Editing a nanobody against a bacterial polyketide cyclase

Target, polyketide cyclase: MEFSWPEFATSRTVDGRLSWTAEFDSYDQYREVCYYRVRVFDGDRRVGEVTADVGTEFAGDDWTTPAFESELRARIARIAQDAAARFEL

Starting nanobody, numbered sequentially along the chain: QVQLVESGGGLVQAGGSLRLSCAASGFTLNIPYMYWYRQAPGKEREWVAAIGVYSGRTRYADSVKGRFTISRDNAKNTVYLQMNSLKPEDTAVYYCNVAAFISRRTIRSYWGQGTQVTVSA

A model of the two together, with the target as the first chain:
Amino acid sequence: MEFSWPEFATSRTVDGRLSWTAEFDSYDQYREVCYYRVRVFDGDRRVGEVTADVGTEFAGDDWTTPAFESELRARIARIAQDAAARFEL
Amino acid sequence: QVQLVESGGGLVQAGGSLRLSCAASGFTLNIPYMYWYRQAPGKEREWVAAIGVYSGRTRYADSVKGRFTISRDNAKNTVYLQMNSLKPEDTAVYYCNVAAFISRRTIRSYWGQGTQVTVSA
Repeated sequence: MEFSWPEFATSRTVDGRLSWTAEFDSYDQYREVCYYRVRVFDGDRRVGEVTADVGTEFAGDDWTTPAFESELRARIARIAQDAAARFEL
Repeated sequence: QVQLVESGGGLVQAGGSLRLSCAASGFTLNIPYMYWYRQAPGKEREWVAAIGVYSGRTRYADSVKGRFTISRDNAKNTVYLQMNSLKPEDTAVYYCNVAAFISRRTIRSYWGQGTQVTVSA
């Protein structure tokens, strides 16, 4: 069985004014933290970039479960959404 | 070619000890996680212990805490399970499992063939 870091389609902020993307950047196996690069757009113009970091310790002893992938995806999306909203002023 | 070879199983009396080994070879990228599982006759395979090879973090199933210790030898890509105070209910085939990088984005799970541990009353 395999695990691959979640991929994200372009998403919109809650207010719908901005959009964001999130791309896997790296995994720090010493800290057990994954990093995603979040880019924020107003139409075609990039207005910001942040790093979302999520600990993977909640995976426990099984990385390959759908529950782990789903929870990781949700945690990254929440951080990305919150970060993107800061650029709405 | 990727291989995981378990060894150290055998027959032991209750209260005794055994040390299992799992030697990993043929991996070209890092192995961040190594695990021990076991399967008793007529039961589902269950997780026993885990080690984050680079983090140093260890975890144990409640049924073995205080009795079993997982450790590693980084120089030899080998993981050990020290089993003390063995009980008849510890009787099972013990399997090594690793989570290994196969690319920057992907981790794949690999299994050994298992080693029999039998604990007599």

All structures and binding changes here were predicted by computation, not observed in experiments.

Trial 1. In silico, the Y54H variant's affinity declined relative to the starting design, which remained the template (the best design so far). In the binder's CDR2, Y54 had packed against target Q29 and Y30. Histidine gave no reliable bound model, perhaps because its smaller, more polar ring covered that patch poorly.

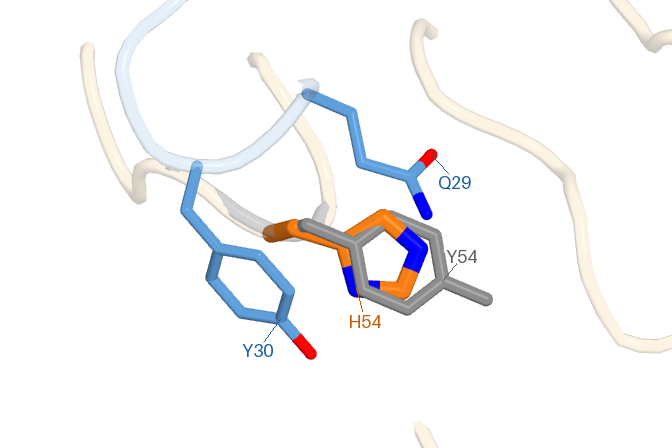
Y54H beside target Q29 and Y30, with the old side chain gray, the new one orange and target residues blue. In every panel, a dashed line is a polar contact in that particular model; some don't hold up in repeat predictions, and the text doesn't count them.

Trial 2. With Y54F engineered into the binder, the target was predicted to find it an essentially unchanged partner. Phenylalanine packed against target Q29 and Y30 as tyrosine had, suggesting that the ring mattered and the hydroxyl was dispensable. The template kept Y54.

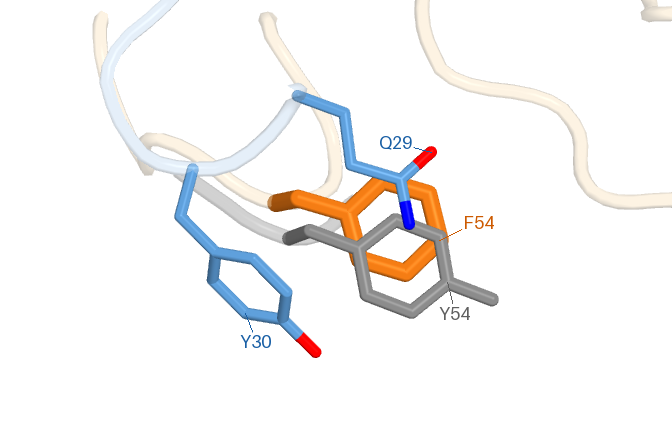
Y54F with target Q29 and Y30.

Trial 3. For the Y35M/Y54W/I107A variant, computed binding strength seemed lower than for the template. Y35 in CDR1 had rested against target D61, and Y54 against Q29 and Y30. In CDR3, I107 had paired its backbone with target F3 and packed on W63. The variant could not be placed with confidence, and the loss could not be assigned to one edit.

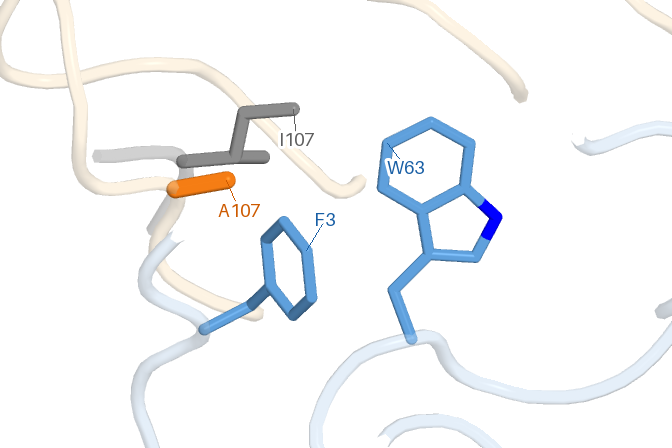
I107A with target F3 and W63.

Trial 4. Versus the template, Y33I/R108Y was predicted to bind worse. In CDR1, Y33 had hydrogen-bonded to target Y27 and E32 and packed against E32 and W63, while R108 in CDR3 had formed a salt bridge with target E2. Isoleucine lacks the hydroxyl and tyrosine the charge, so either could have cost a polar contact, but no dependable complex emerged to check this.

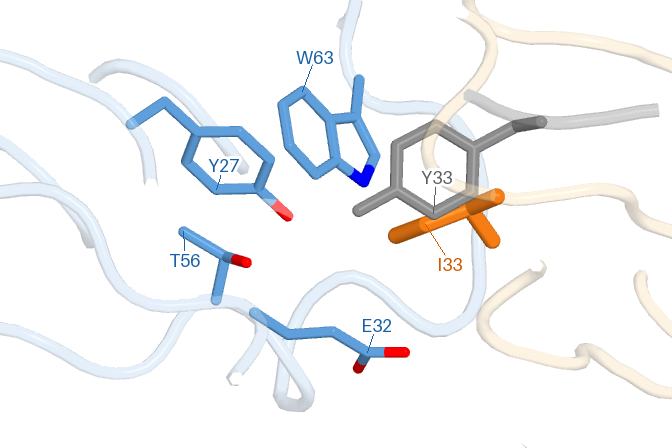
Y33I with target Y27, E32, T56 and W63.

Trial 5. Flag on R57Q/R59S: possible affinity loss in the model. In CDR2, R57 had formed a salt bridge with target E32, whereas R59 had only grazed G60. The variant's placement was uncertain. Removing positive charge beside an acidic surface was a plausible cause, and the template kept both arginines.

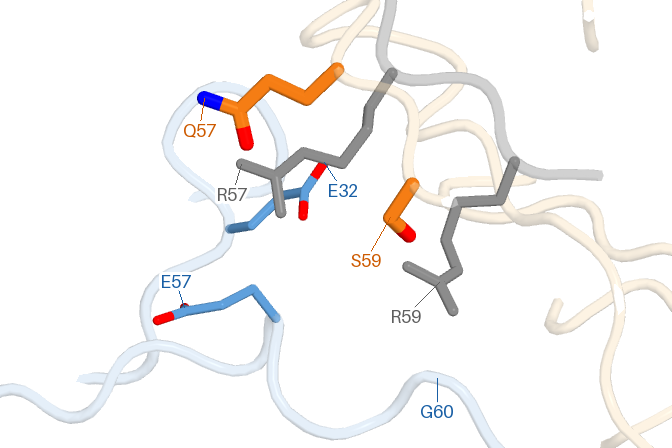
R57Q and R59S with target E32, E57 and G60.

Trial 6. The Y33M/A50R variant's predicted affinity for the target was seemingly higher than the template's. M33 gave up the tyrosine's hydrogen bonds but still packed against target E32 and W63. In CDR2, A50 had made no lasting contact, whereas R50 reached target E32 with a salt bridge. Binder R57 switched its own bridge from E32 to target E57, and binder S55 gained packing on target Y30. Pairing each acid with its own arginine probably helped, although neither edit was tested alone. Both entered the template.

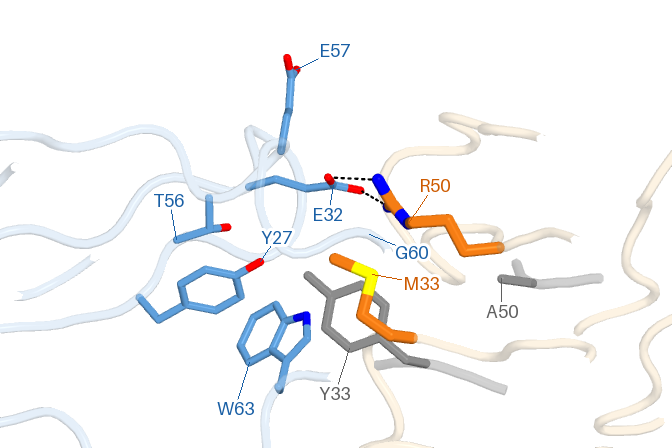
Y33M and A50R with target Y27, E32, E57 and W63.

Trial 7. In silico, the Y35F/G52S/T106N variant's affinity fell far below the new template's. Y35 had hydrogen-bonded to target W63, which phenylalanine's side chain cannot do. G52 in CDR2 had sat just within reach of target E32, where added bulk might crowd. T106 in CDR3 had packed on target E2 and hydrogen-bonded to S4. Without a trustworthy pose, these possible costs could not be separated.

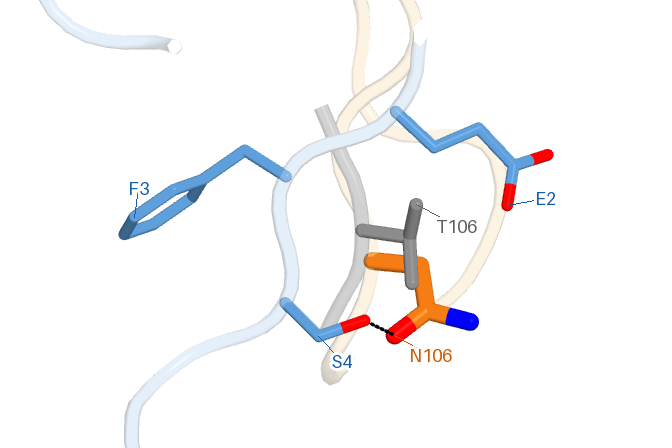
T106N with target E2, F3 and S4.

Trial 8. With S55H built into the template, the target was expected to find it a much looser partner. The small CDR2 serine had nestled against target Y30 and E32, hydrogen-bonding to the latter. No convincing complex was obtained with histidine, whose ring may have been too large to preserve that arrangement.

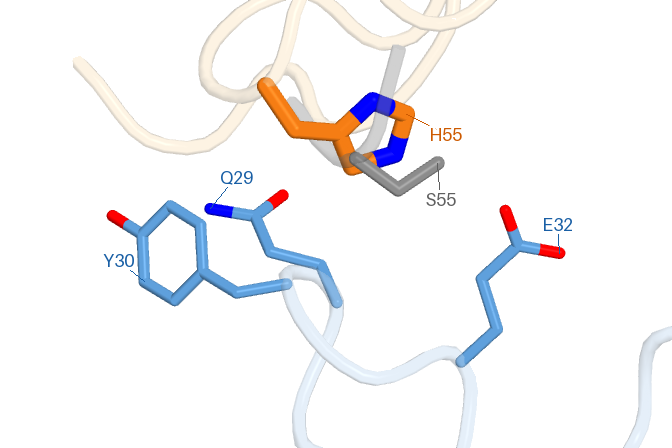
S55H with target Q29, Y30 and E32.

Trial 9. Modelled binding strength for R108D/S109D seemed far lower than for the template. R108 had formed a salt bridge with target E2, and S109 had paired its backbone with target M1. The variant had no reliable pose, but the aspartates would remove that bridge and put negative charge near target E2 and D62, making repulsion a likely explanation.

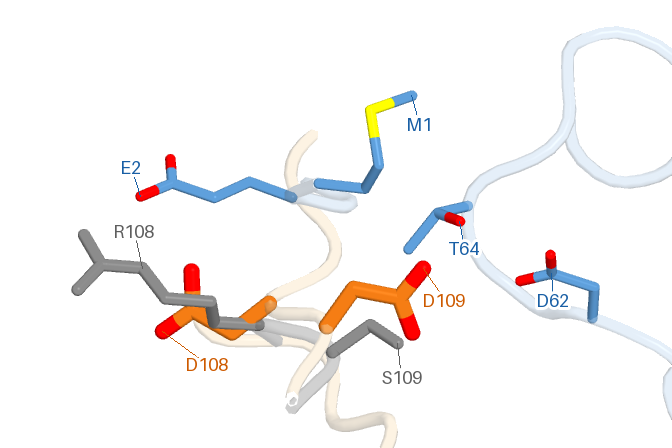
R108D and S109D, laid onto the template's pose, with target M1, E2, D62 and T64.

Trial 10. Versus the template, R50H/Y54F/S55P was computed to bind far worse. Histidine, shorter and mostly neutral, was unlikely to sustain R50's salt bridge with target E32, and proline lacked the hydroxyl that S55 offered the same acid. The binding mode was unresolved. Since Y54F alone had earlier preserved packing on target Q29 and Y30, suspicion fell on the other two edits.

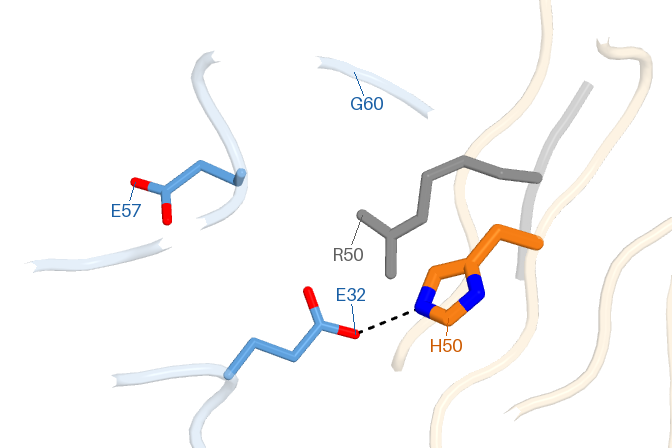
R50H with target E32, E57 and G60.

Trial 11. Flag on Y54F/R104D/I107A: possible gain in predicted affinity. F54 kept the packing against target Q29 and Y30. In CDR3, R104 had packed on target F24 and hydrogen-bonded to the D25 backbone, while D104 merely brushed W5 and F24. A107 retained the backbone pairing with target F3 and contact with W63, but lost isoleucine's packing on F3 and W5.

Elsewhere, binder P32 gained packing on target W63, and binder Y35 gained packing on D62 and a hydrogen bond to the W63 backbone. Binder M33, W47 and S55 lost packing on target E32, D61 and Y30, respectively. The contacts did not clearly explain the gain, though smaller side chains may have let the binder settle differently. All three edits were carried forward.

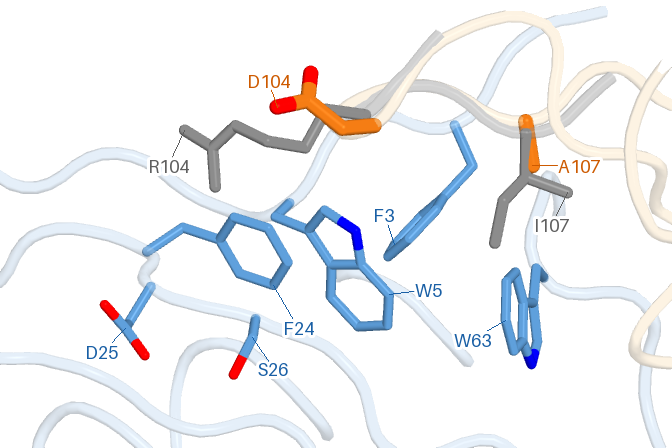
R104D and I107A with target F3, W5, F24, D25 and W63.

Trial 12. The A99N variant's computed affinity for the target was seemingly much higher than the template's. In CDR3, A99 had simply packed against target W63. Asparagine kept that contact and added hydrogen bonds to target D62 and the W63 backbone. Binder Y35 lost its bond to that backbone and binder R59 its bond to the target F58 backbone, while binder T106 shifted its packing from target E2 to S4. A short amide, able to both donate and accept hydrogen bonds, apparently suited this target loop. N99 joined the template.

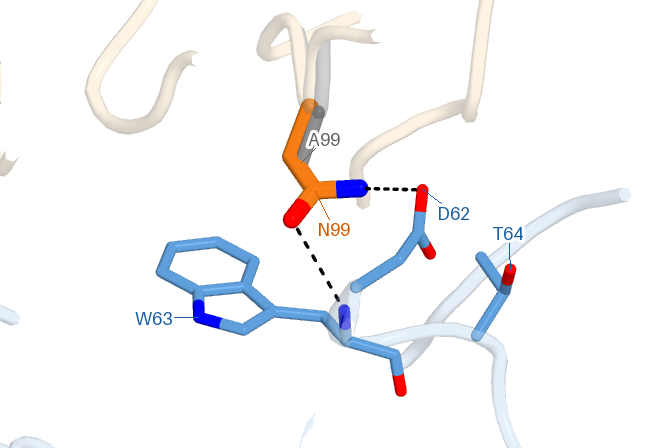
A99N with target D62, W63 and T64.

Trial 13. In silico, the N99K variant's affinity dropped sharply relative to the template. Lysine formed a salt bridge with target D62 and packed on W63 and T64, but gave up asparagine's hydrogen bonds. Binder P32, Y35 and Y37 also lost contacts with target W63, G60 and D61, respectively, and gains by binder F101 and T106 did not compensate. The long side chain probably unsettled the fit around this loop despite its complementary charge.

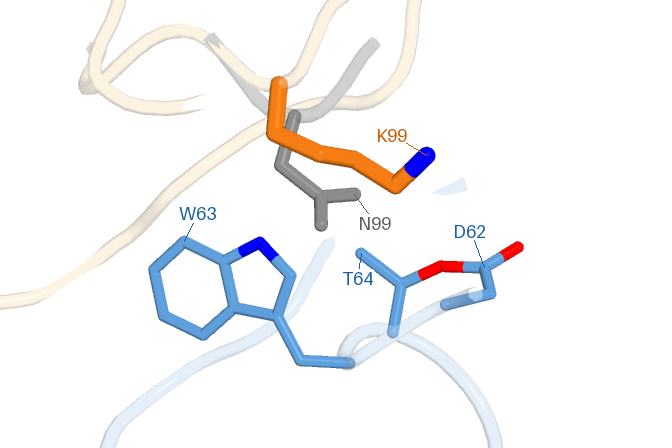
N99K with target D62, W63 and T64.

Trial 14. With I102P introduced, the target was predicted to find the binder a far looser partner than the template. I102 in CDR3 had packed against target E2. The variant yielded no credible pose. Besides changing that packing, proline restricts the backbone and removes its amide hydrogen, so it may have distorted CDR3.

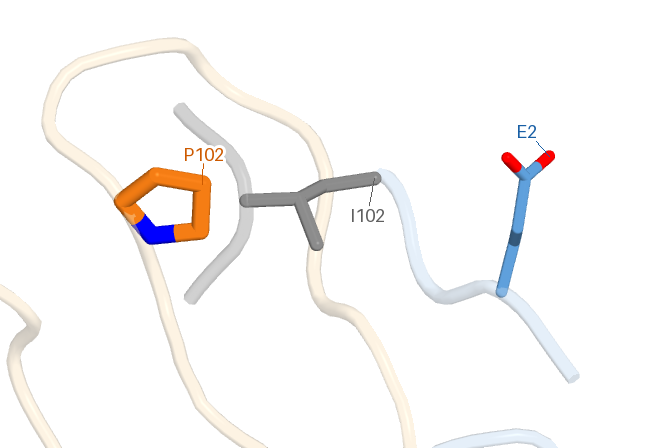
I102P with target E2.

Trial 15. Predicted binding strength for F54E seemed much lower than for the template. Phenylalanine had covered target Q29 and Y30, whereas glutamate packed only on Y30. Binder V53 picked up contacts with both, and binder R57 bonded to the Y30 backbone. However, binder S55 lost its hold on target E32, and R57 its packing on target E57. As with histidine, a polar replacement seemed a poor substitute for the six-membered ring, and nearby E32 may have repelled the new charge.

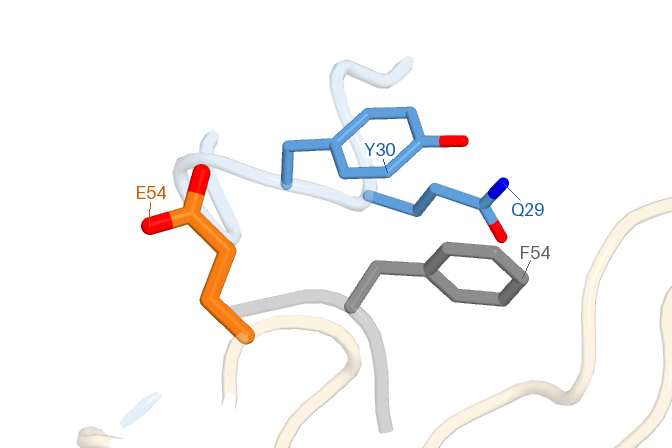
F54E with target Q29 and Y30.

Trial 16. Versus the template, R50A/T58A/R108A was modelled as binding far worse. R50 had bridged to target E32 and packed on G60, R108 had bridged to target E2, and T58 in CDR2 had scarcely met target E57. No pose could be trusted. Losing the salt bridges was the likeliest cause, though the share of each edit was unknown.

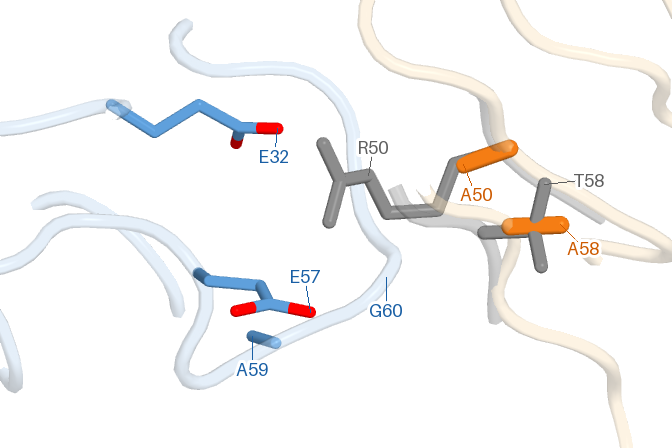
R50A and T58A, laid onto the template's pose, with target E32, E57, A59 and G60.

Trial 17. Flag on R50N/S55R/S109E: possible large loss of predicted affinity. Asparagine removed R50's charge opposite target E32, and arginine put bulk where S55 had fitted against target Y30 and E32. S109 had paired with the target M1 backbone, hydrogen-bonded to D62 and packed on T64, so glutamate would face another acid. With no well-defined complex, each explanation remained tentative, and the template was retained.

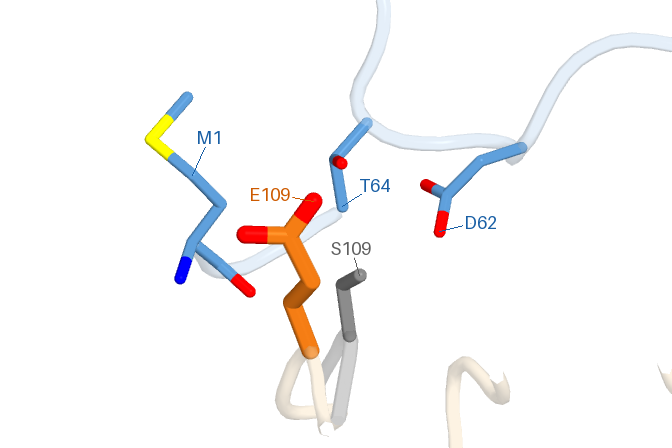
S109E, laid onto the template's pose, with target M1, D62 and T64.

The best design overall came from trial 12 and carried Y33M, A50R, Y54F, A99N, R104D and I107A. It was predicted to bind far better than the starting design, with a confidently modelled interface.

Final nanobody: QVQLVESGGGLVQAGGSLRLSCAASGFTLNIPMMYWYRQAPGKEREWVARIGVFSGRTRYADSVKGRFTISRDNAKNTVYLQMNSLKPEDTAVYYCNVNAFISDRTARSYWGQGTQVTVSA

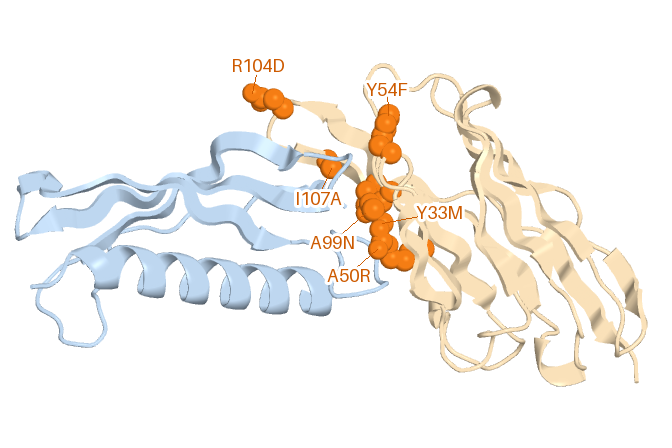
The final complex, with the target pale blue, the binder pale orange and side chains that differ from the start as orange spheres.

The predictions favored a binder that gripped the target's G60–T64 loop with a short, neutral amide at binder position 99, supported by hydrogen bonds from binder Y35, Y37, W47 and N97. Binder P32, M33, F101 and A107 packed around target W63. The best design met target E32, E57, E2 and E7 with binder R50, R57, R108 and R105, respectively, although no arginine was tested alone. Target Q29 and Y30 favored phenylalanine or tyrosine at binder 54, beside a small hydrogen-bonding serine at 55. Binder 107 and 109 paired with the target's N-terminal backbone, and alanine sufficed at 107.

The predictions argued against lysine at binder 99, histidine or glutamate at 54, histidine at 55 and proline at 102. Less directly, they disfavored removing the arginines at 50 and 108 or placing acids at 108 and 109. Charge appeared to matter position by position, since an aspartate was accommodated at binder 104, while a new salt bridge at 99 did not make up for the lost hydrogen bonds and packing.